Mutating a nanobody against the cell wall hydrolase SleB domain

The target, from a cell wall hydrolase SleB domain-containing protein: MLIQGAILCLAMNIYHEARGEPVKGQIAVGTVTMNRANWDVKEICPVVYAPKQFSWTSLHKHPHRHPPQHDKSWQRAQRLAQWIVEGKLADVTKGATFFHAHSARPAWRHAFQRTVVIGNHVFYASR

The starting nanobody, numbered sequentially rather than by an antibody scheme: DVQLQASGGGSVQAGGSLRLSCVASQNLSNIKMVGWYRQVPGSQRERVALIRVDRTDYAGSVEGRFTISRDNAKNSIYLQMNNLKPEDSAVYYCRALRSVDYWGQGTQVTVSS

Predicted starting complex, target first:
Amino acid sequence: MLIQGAILCLAMNIYHEARGEPVKGQIAVGTVTMNRANWDVKEICPVVYAPKQFSWTSLHKHPHRHPPQHDKSWQRAQRLAQWIVEGKLADVTKGATFFHAHSARPAWRHAFQRTVVIGNHVFYASR
Amino acid sequence: DVQLQASGGGSVQAGGSLRLSCVASQNLSNIKMVGWYRQVPGSQRERVALIRVDRTDYAGSVEGRFTISRDNAKNSIYLQMNNLKPEDSAVYYCRALRSVDYWGQGTQVTVSS
């Protein structure tokens, strides 16, 4: 199984959802993505690009086009994604599978247990 | 490159126990993530247990009943399954991840009521 493609899918999600967050917050978003994928490498790309999972995928004209290689945020997203996929980083979210920006008030948040706030994101796990 | 051989499956009555074993053809000591997954025909593979650098994760349906462990000296990964239920019936696959994602061939577990 080729894991480099899966690493890039995870890096895309980190980049678009969290590139402006502190590193712990970027790790957290990547870990949520892995928790949704059940840590199964073949499920990472489907989870990232599934309809209604991460809004950036439907809002961007070219959601599969990678950022430029000289983009420092993209370089960091790729390094973090590799370490996350390889199981080298702790799950700082306590098993979260959802998050939202601190300023948002999505209705679904009442159905889940809040686990942690990191940067501008609030993280949630199933009850 | 790395081959994983799963064994220890079989038929057991509800409430019983089984111990699954997975032997790797090469050294596992540098592998940080190992686990067991299960699959019922027609369904997506489900994570059962996963050892990571700082924690061991279990599916909620098996927590308290199953225990994953590893023995690096024997290049082996184990799953102790206690208090088995009919819904635990599945093919169980061991997994090891390094630069490549390695999966065992599976071992069938069948739990009868």

Every structure and binding effect described here is computed, and none has been measured.

1. The starting nanobody is the first template, and this mutant adds M33Q, L97D and S99V. In CDR1, M33 lies against target W39. In CDR3, L97 rests on the target's helical residues I3, V41 and V85, while S99 only grazes I3. Predicted affinity falls sharply, and the template stays. No reliable binding pose emerges. Burying an aspartate among hydrophobic side chains is probably costly, though the polar glutamine beside W39 may also contribute.

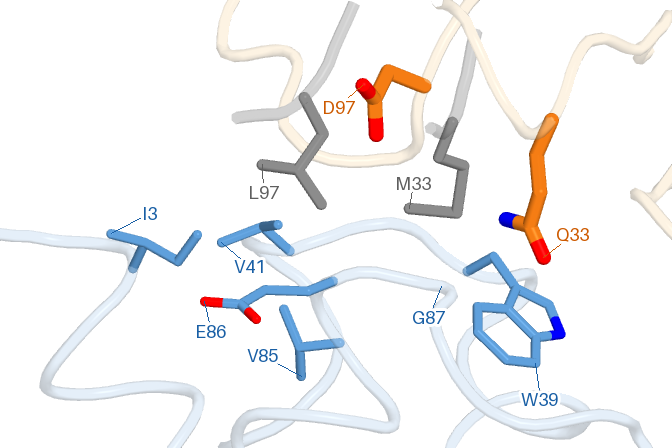
M33Q and L97D near target I3, W39, V41 and V85, with old side chains in gray, new ones in orange and target residues in blue. These views use one predicted model apiece and draw its polar contacts as dashes; some don't hold up in repeat predictions, and the text doesn't count them.

2. D54W, R55I and L97M alter both CDR2 and CDR3. D54 sits against target A90, R55 brushes target D91 and K94, and L97 covers the hydrophobic patch around target I3. The result is a large predicted loss. With no dependable pose the cause is uncertain, but tryptophan may be too bulky beside A90. Leucine to methionine is a much milder change, and this combination cannot judge it separately.

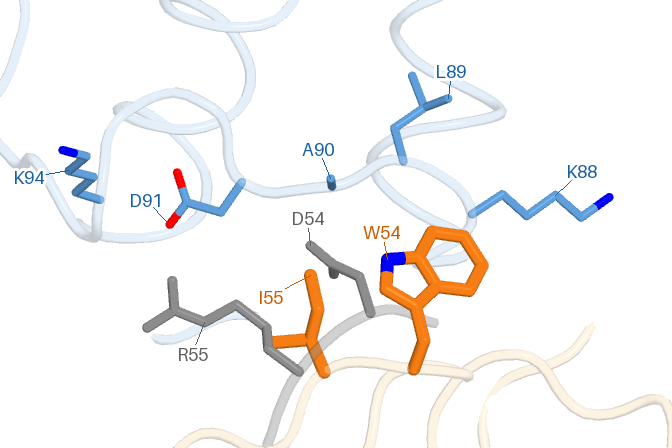
D54W and R55I, overlaid on the template's pose, with target K88 to D91 and K94.

3. V53D, D54K and R55H rewrite a stretch of CDR2. V53 contacts target L89, D54 contacts target A90, and R55 lightly touches target D91 and K94. This mutant ranks far worse and cannot be placed with confidence. An acid at 53 would be a poor partner for a leucine, although the charge reversal at 54 is another possible cause.

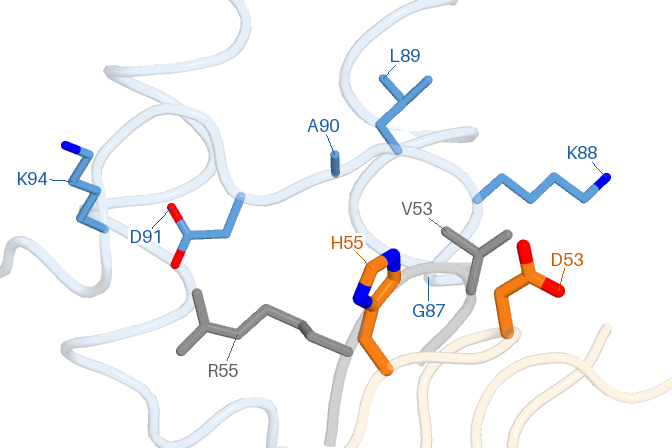
V53D and R55H, overlaid on the template's pose, beside target G87 to D91 and K94.

4. Next come D54G, R55V, T56P and V100S. Of the old residues, only D54 has a firm contact, with target A90. R55 skims target D91 and K94, V100 skims target M1 and I3, and T56 has no steady partner. Predicted affinity falls, and the pose becomes uncertain. Glycine loosens a backbone and proline constrains it, so introducing both may reshape CDR2.

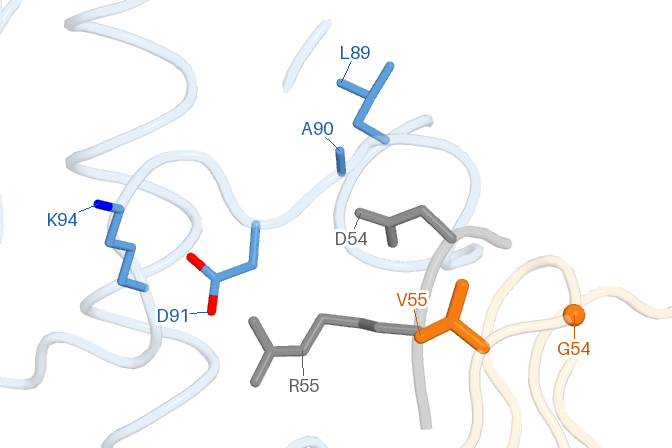
D54G and R55V, overlaid on the template's pose, near target L89, A90, D91 and K94.

5. R55K and V100F change the edges of the interface, where R55 just reaches target D91 and K94, and V100 just reaches target M1 and I3. The mutant ranks worse, with no trustworthy pose. Lysine preserves the charge at 55, which makes the added ring at 100 a suspect, but such faint contacts do not really explain the result.

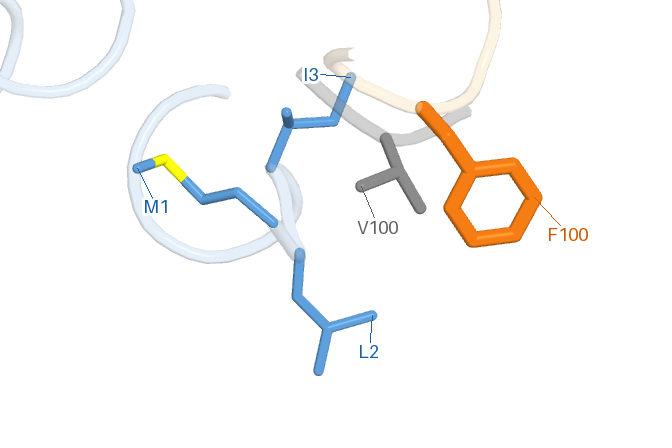
V100F beside target M1, L2 and I3.

6. This mutant combines V53K, R55H and R98F. V53 leans on target L89, R55 is marginally in touch with target D91 and K94, and R98 with target I3 and E86. A large predicted loss follows, and no pose is convincing. Mutants with either charge at 53 have now fared poorly, which would fit a site facing leucine. Both also carry R55H, however, so the blame cannot be assigned.

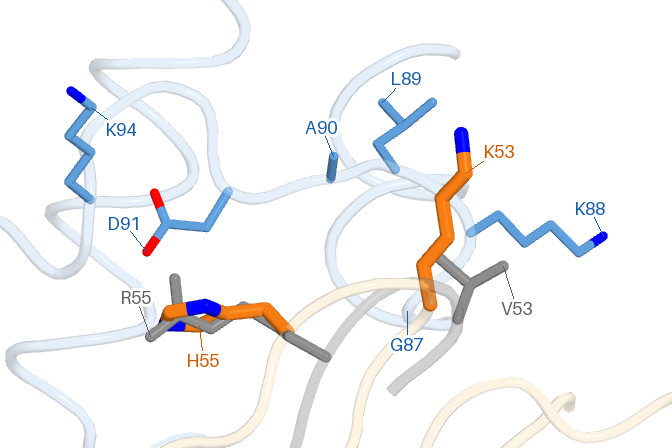
V53K and R55H near target G87 to D91 and K94.

7. V53F replaces the valine against target L89, and R95L replaces a CDR3 arginine that hydrogen-bonds to the backbone of target W39. Predicted affinity falls a long way, leaving no reliable pose. Leucine's side chain cannot supply that hydrogen bond. Phenylalanine keeps position 53 hydrophobic but may need more room than the target loop offers.

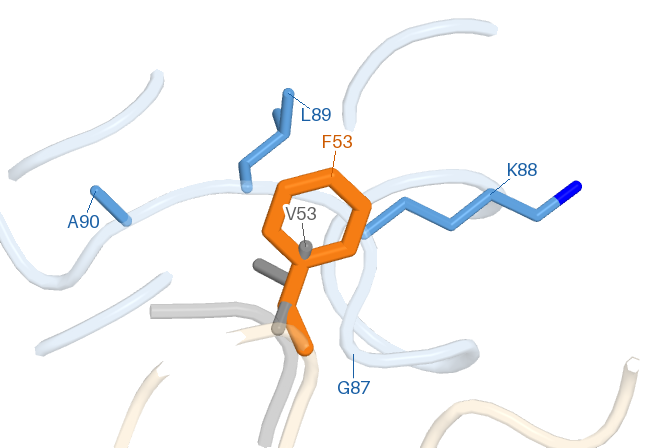
V53F, overlaid on the template's pose, against target G87, K88, L89 and A90.

8. The mutations here are R52W, S99V and D101S. R52 in CDR2 both lies against target W39 and forms a salt bridge with target D91. S99 grazes target I3, and D101 touches target M1 and V41 while sitting near the like-charged D40. The mutant ranks far worse and has no settled pose. Any relief of repulsion at 101 is plausibly outweighed at 52, where tryptophan adds bulk and cannot form the salt bridge.

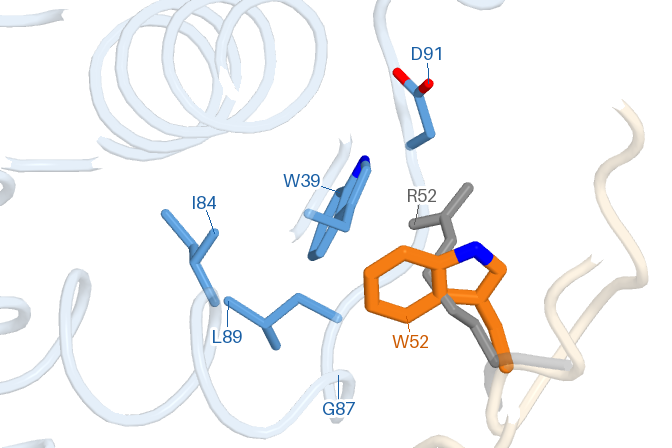
R52W, overlaid on the template's pose, among target W39, I84, G87, L89 and D91.

9. L28I, K32N and M33L all fall in CDR1. L28 has no steady target contact, K32 brushes target E86 and G87, and M33 lies on target W39. Predicted affinity rises, and this mutant becomes the template. N32 now settles against G87, L33 keeps the W39 contact, and I28 stays off the target. The shorter asparagine may fit the target loop more closely while leucine preserves hydrophobic packing, but no single mutation can be credited.

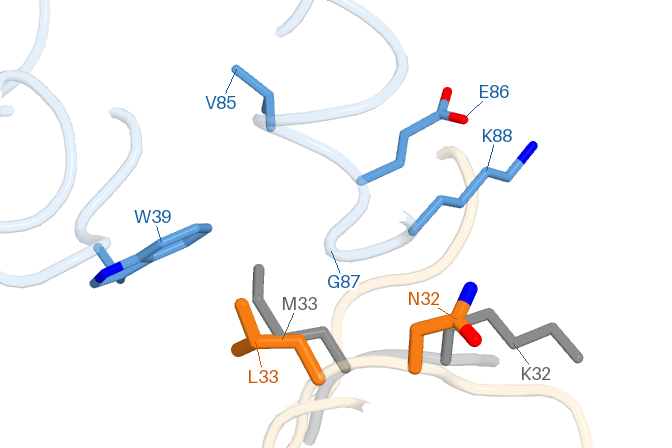
M33L and K32N with target W39 and V85 to K88.

10. D54G and V100S are applied to the new template. Here D54 contacts target A90 and hydrogen-bonds to the backbone of target D91, while V100 has no steady partner. The outcome is a predicted gain, and both mutations carry forward. Neither new residue holds a steady contact, but others shift: N32 gains a hydrogen bond to the backbone of target E86, R52 packs against D91, and V53 against target L89, while L97 leaves target V85. Glycine may let CDR2 settle differently. Both mutations also appear in mutant 4, so that predicted loss probably reflects their companions or the older template.

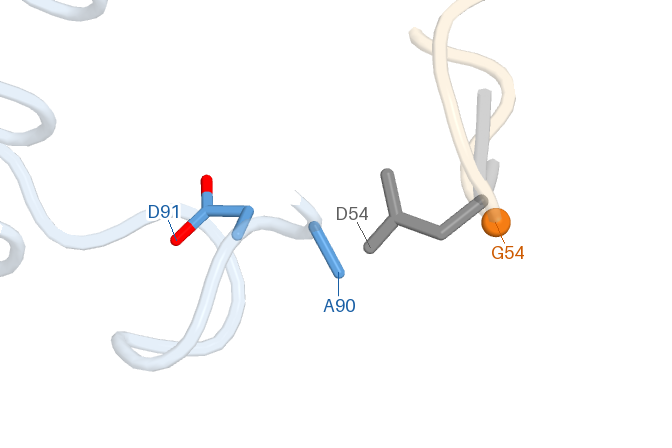
D54G beside target A90 and D91.

11. N32E, L50V and L97F touch all three CDRs. N32 hydrogen-bonds to the backbone of target E86 and lies against G87 and K88, L50 rests on target W39, and L97 now rests on E86. Predicted affinity falls steeply, with no credible pose. Each mutation has a possible cost: glutamate lacks asparagine's side-chain donor and brings negative charge near E86, valine may fall short of W39, and phenylalanine may crowd the helix.

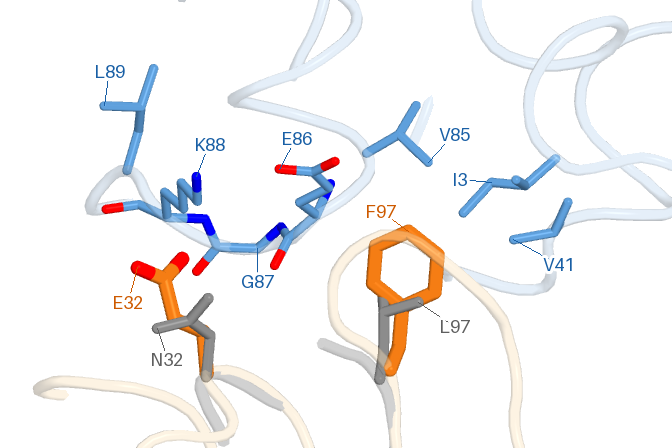
L97F and N32E, overlaid on the template's pose, near target I3, V41 and V85 to L89.

12. L33Y, L50Y, L97F and S99T are made together. L33 and L50 both contact target W39, L97 contacts target E86, and S99 skims target I3 and E86. This mutant ranks far worse, and its placement is unreliable. Aromatic rings can stack well on tryptophan, but only given space, and swapping three interface leucines for rings probably overfills this surface.

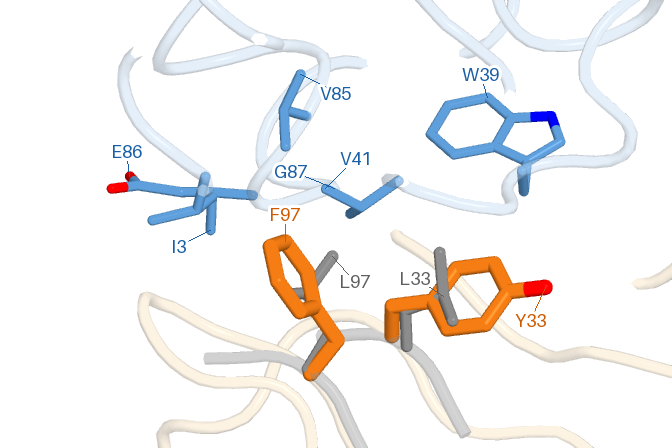
L97F and L33Y with target I3, W39, V41 and V85 to G87.

13. V53G, R95G and D101S each shorten a side chain. V53 lies against target L89 and A90, R95 hydrogen-bonds to the backbone of target W39, and D101 only just meets target V41. The predicted loss is large, and no pose holds up. As in mutant 7, the R95 side chain is gone, which suggests that its bond matters. Both mutants also change position 53, so arginine's role is not isolated.

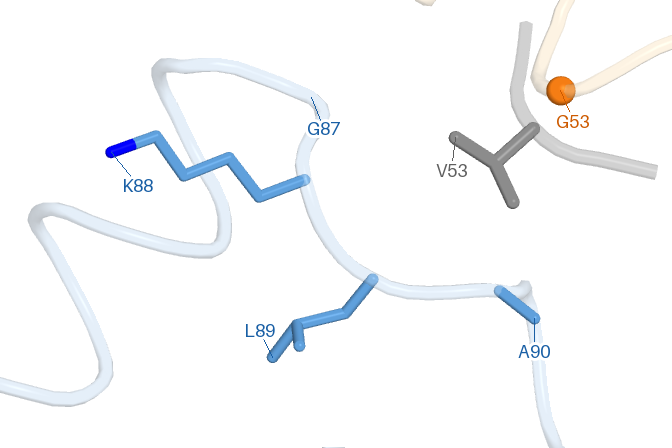
V53G, overlaid on the template's pose, beside target G87, K88, L89 and A90.

14. N32K restores the original lysine, and L97I accompanies it. N32 bonds to the backbone of target E86 and touches G87 and K88, while L97 leans on E86. Predicted affinity falls, so the template stays. K32 keeps only the K88 contact, whereas I97 reaches target I3, V85 and E86. Elsewhere, L33 meets target G87, V53 meets K88, and R55 forms a salt bridge with target D91. Added contacts need not mean a better design: placing lysine against lysine, with the E86 bond gone, may cost more than they return.

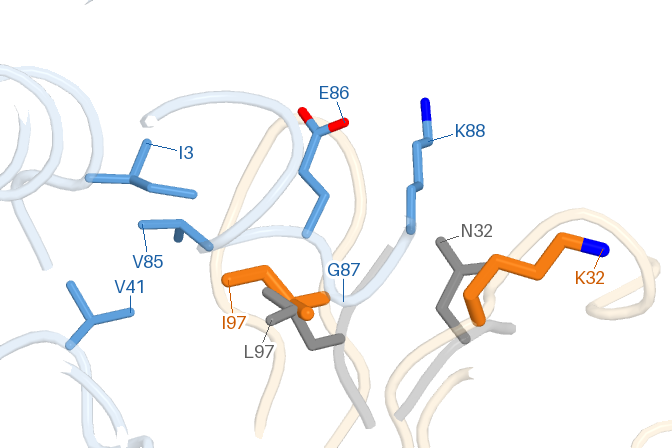
L97I and N32K near target I3, V41 and V85 to K88.

15. L33F changes the leucine on target W39, and V53T changes the valine on target L89 and A90. The mutant ranks far worse and gives no dependable pose. Like tyrosine in mutant 12, phenylalanine may be too large at 33. Threonine keeps valine's branched shape but brings a hydroxyl to a nonpolar contact, so either mutation could be responsible.

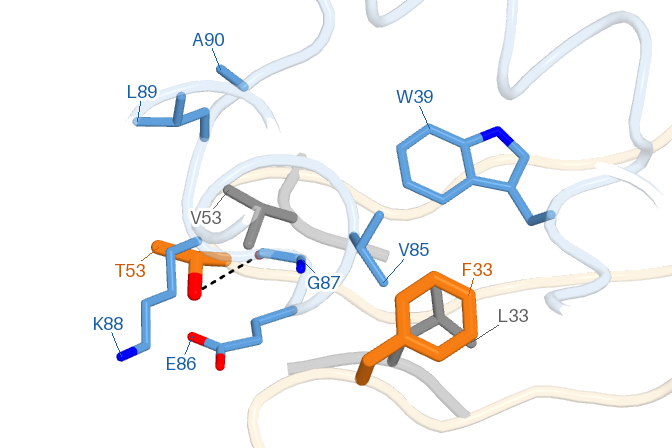
V53T and L33F with target W39 and V85 to A90.

16. This mutant carries N32S, V53A, R55A and L97M. N32 bonds to the backbone of target E86 and touches G87 and K88. V53 contacts target L89 and A90, R55 contacts target D91, and L97 contacts E86. Predicted affinity rises, making this the template. A53 keeps L89 and forms a backbone-to-backbone hydrogen bond with G87, while M97 spans target I3, V85 and E86. S32 touches K88, and A55 has no steady partner. L33 and R52 both gain G87, although L33 leaves target W39, and R52 loses its packing on D91 and a hydrogen bond to target N35. Smaller side chains may let the backbones approach while flexible methionine follows the helical surface, but the credit belongs to the set.

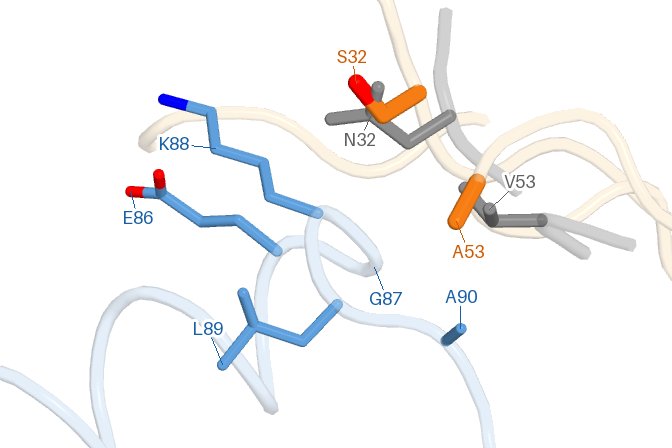
V53A and N32S against target E86 to A90.

17. S32N, A53N, A55V and M97I revisit the same positions. S32 touches target K88, A53 bonds to the backbone of target G87 and touches L89, A55 is free of steady contacts, and M97 spans target I3, V85 and E86. The result is a predicted loss. N53 retains both interactions and adds K88, N32 touches G87 and K88, V55 stays clear, and L33 returns to target W39. I97, however, reaches only I3. Reduced coverage of the helix may be the cause, although isoleucine does reach V85 and E86 in mutant 14, so its fit seems to depend on the other residues.

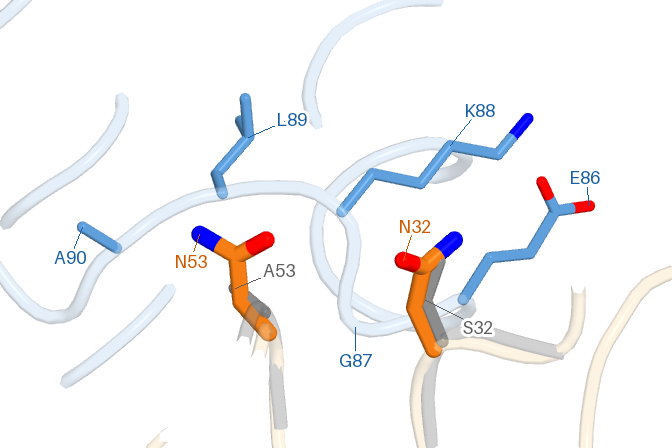
A53N and S32N against target E86 to A90.

The best design is mutant 16, which ranks far better than the start and has a confidently predicted interface. It carries L28I, K32S, M33L, V53A, D54G, R55A, L97M and V100S: DVQLQASGGGSVQAGGSLRLSCVASQNISNISLVGWYRQVPGSQRERVALIRAGATDYAGSVEGRFTISRDNAKNSIYLQMNNLKPEDSAVYYCRAMRSSDYWGQGTQVTVSS

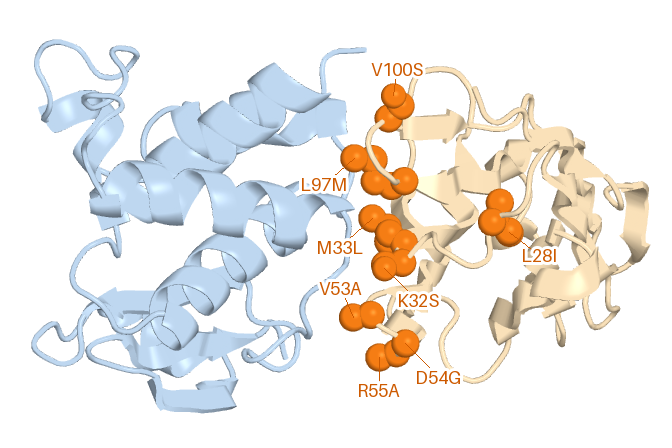
The whole final complex, with the target in pale blue, the nanobody in pale orange and side chains that differ from the start as orange spheres.

The predictions favor a binder that grips the target loop from N38 to D40 with both packing and polar bonds. Nanobody L50 and R52 lie on W39, and R52 also forms a salt bridge with target D91. R95 hydrogen-bonds to the backbone of W39. The framework helps too: Y37 bonds to the backbones of N38 and W39, R47 rests on N38, and R45 pairs with D40 despite lying near target K42. These framework residues are never mutated, so their importance is inferred from the structure alone.

Along the target loop from G87 to D91, the predictions favor small residues: serine at 32, alanine at 53 with its backbone bonded to G87, and glycine and alanine at 54 and 55. Leucine suits position 33, against target E86 and G87, and a flexible hydrophobic methionine suits 97, over target I3, V85 and E86. They disfavor aromatic rings at 33, 50, 52, 53 and 97, charges at 53, an acid at 97, and removal of R52 or R95. Because every mutant combines mutations, these are tendencies across predicted complexes, with no single substitution tested alone.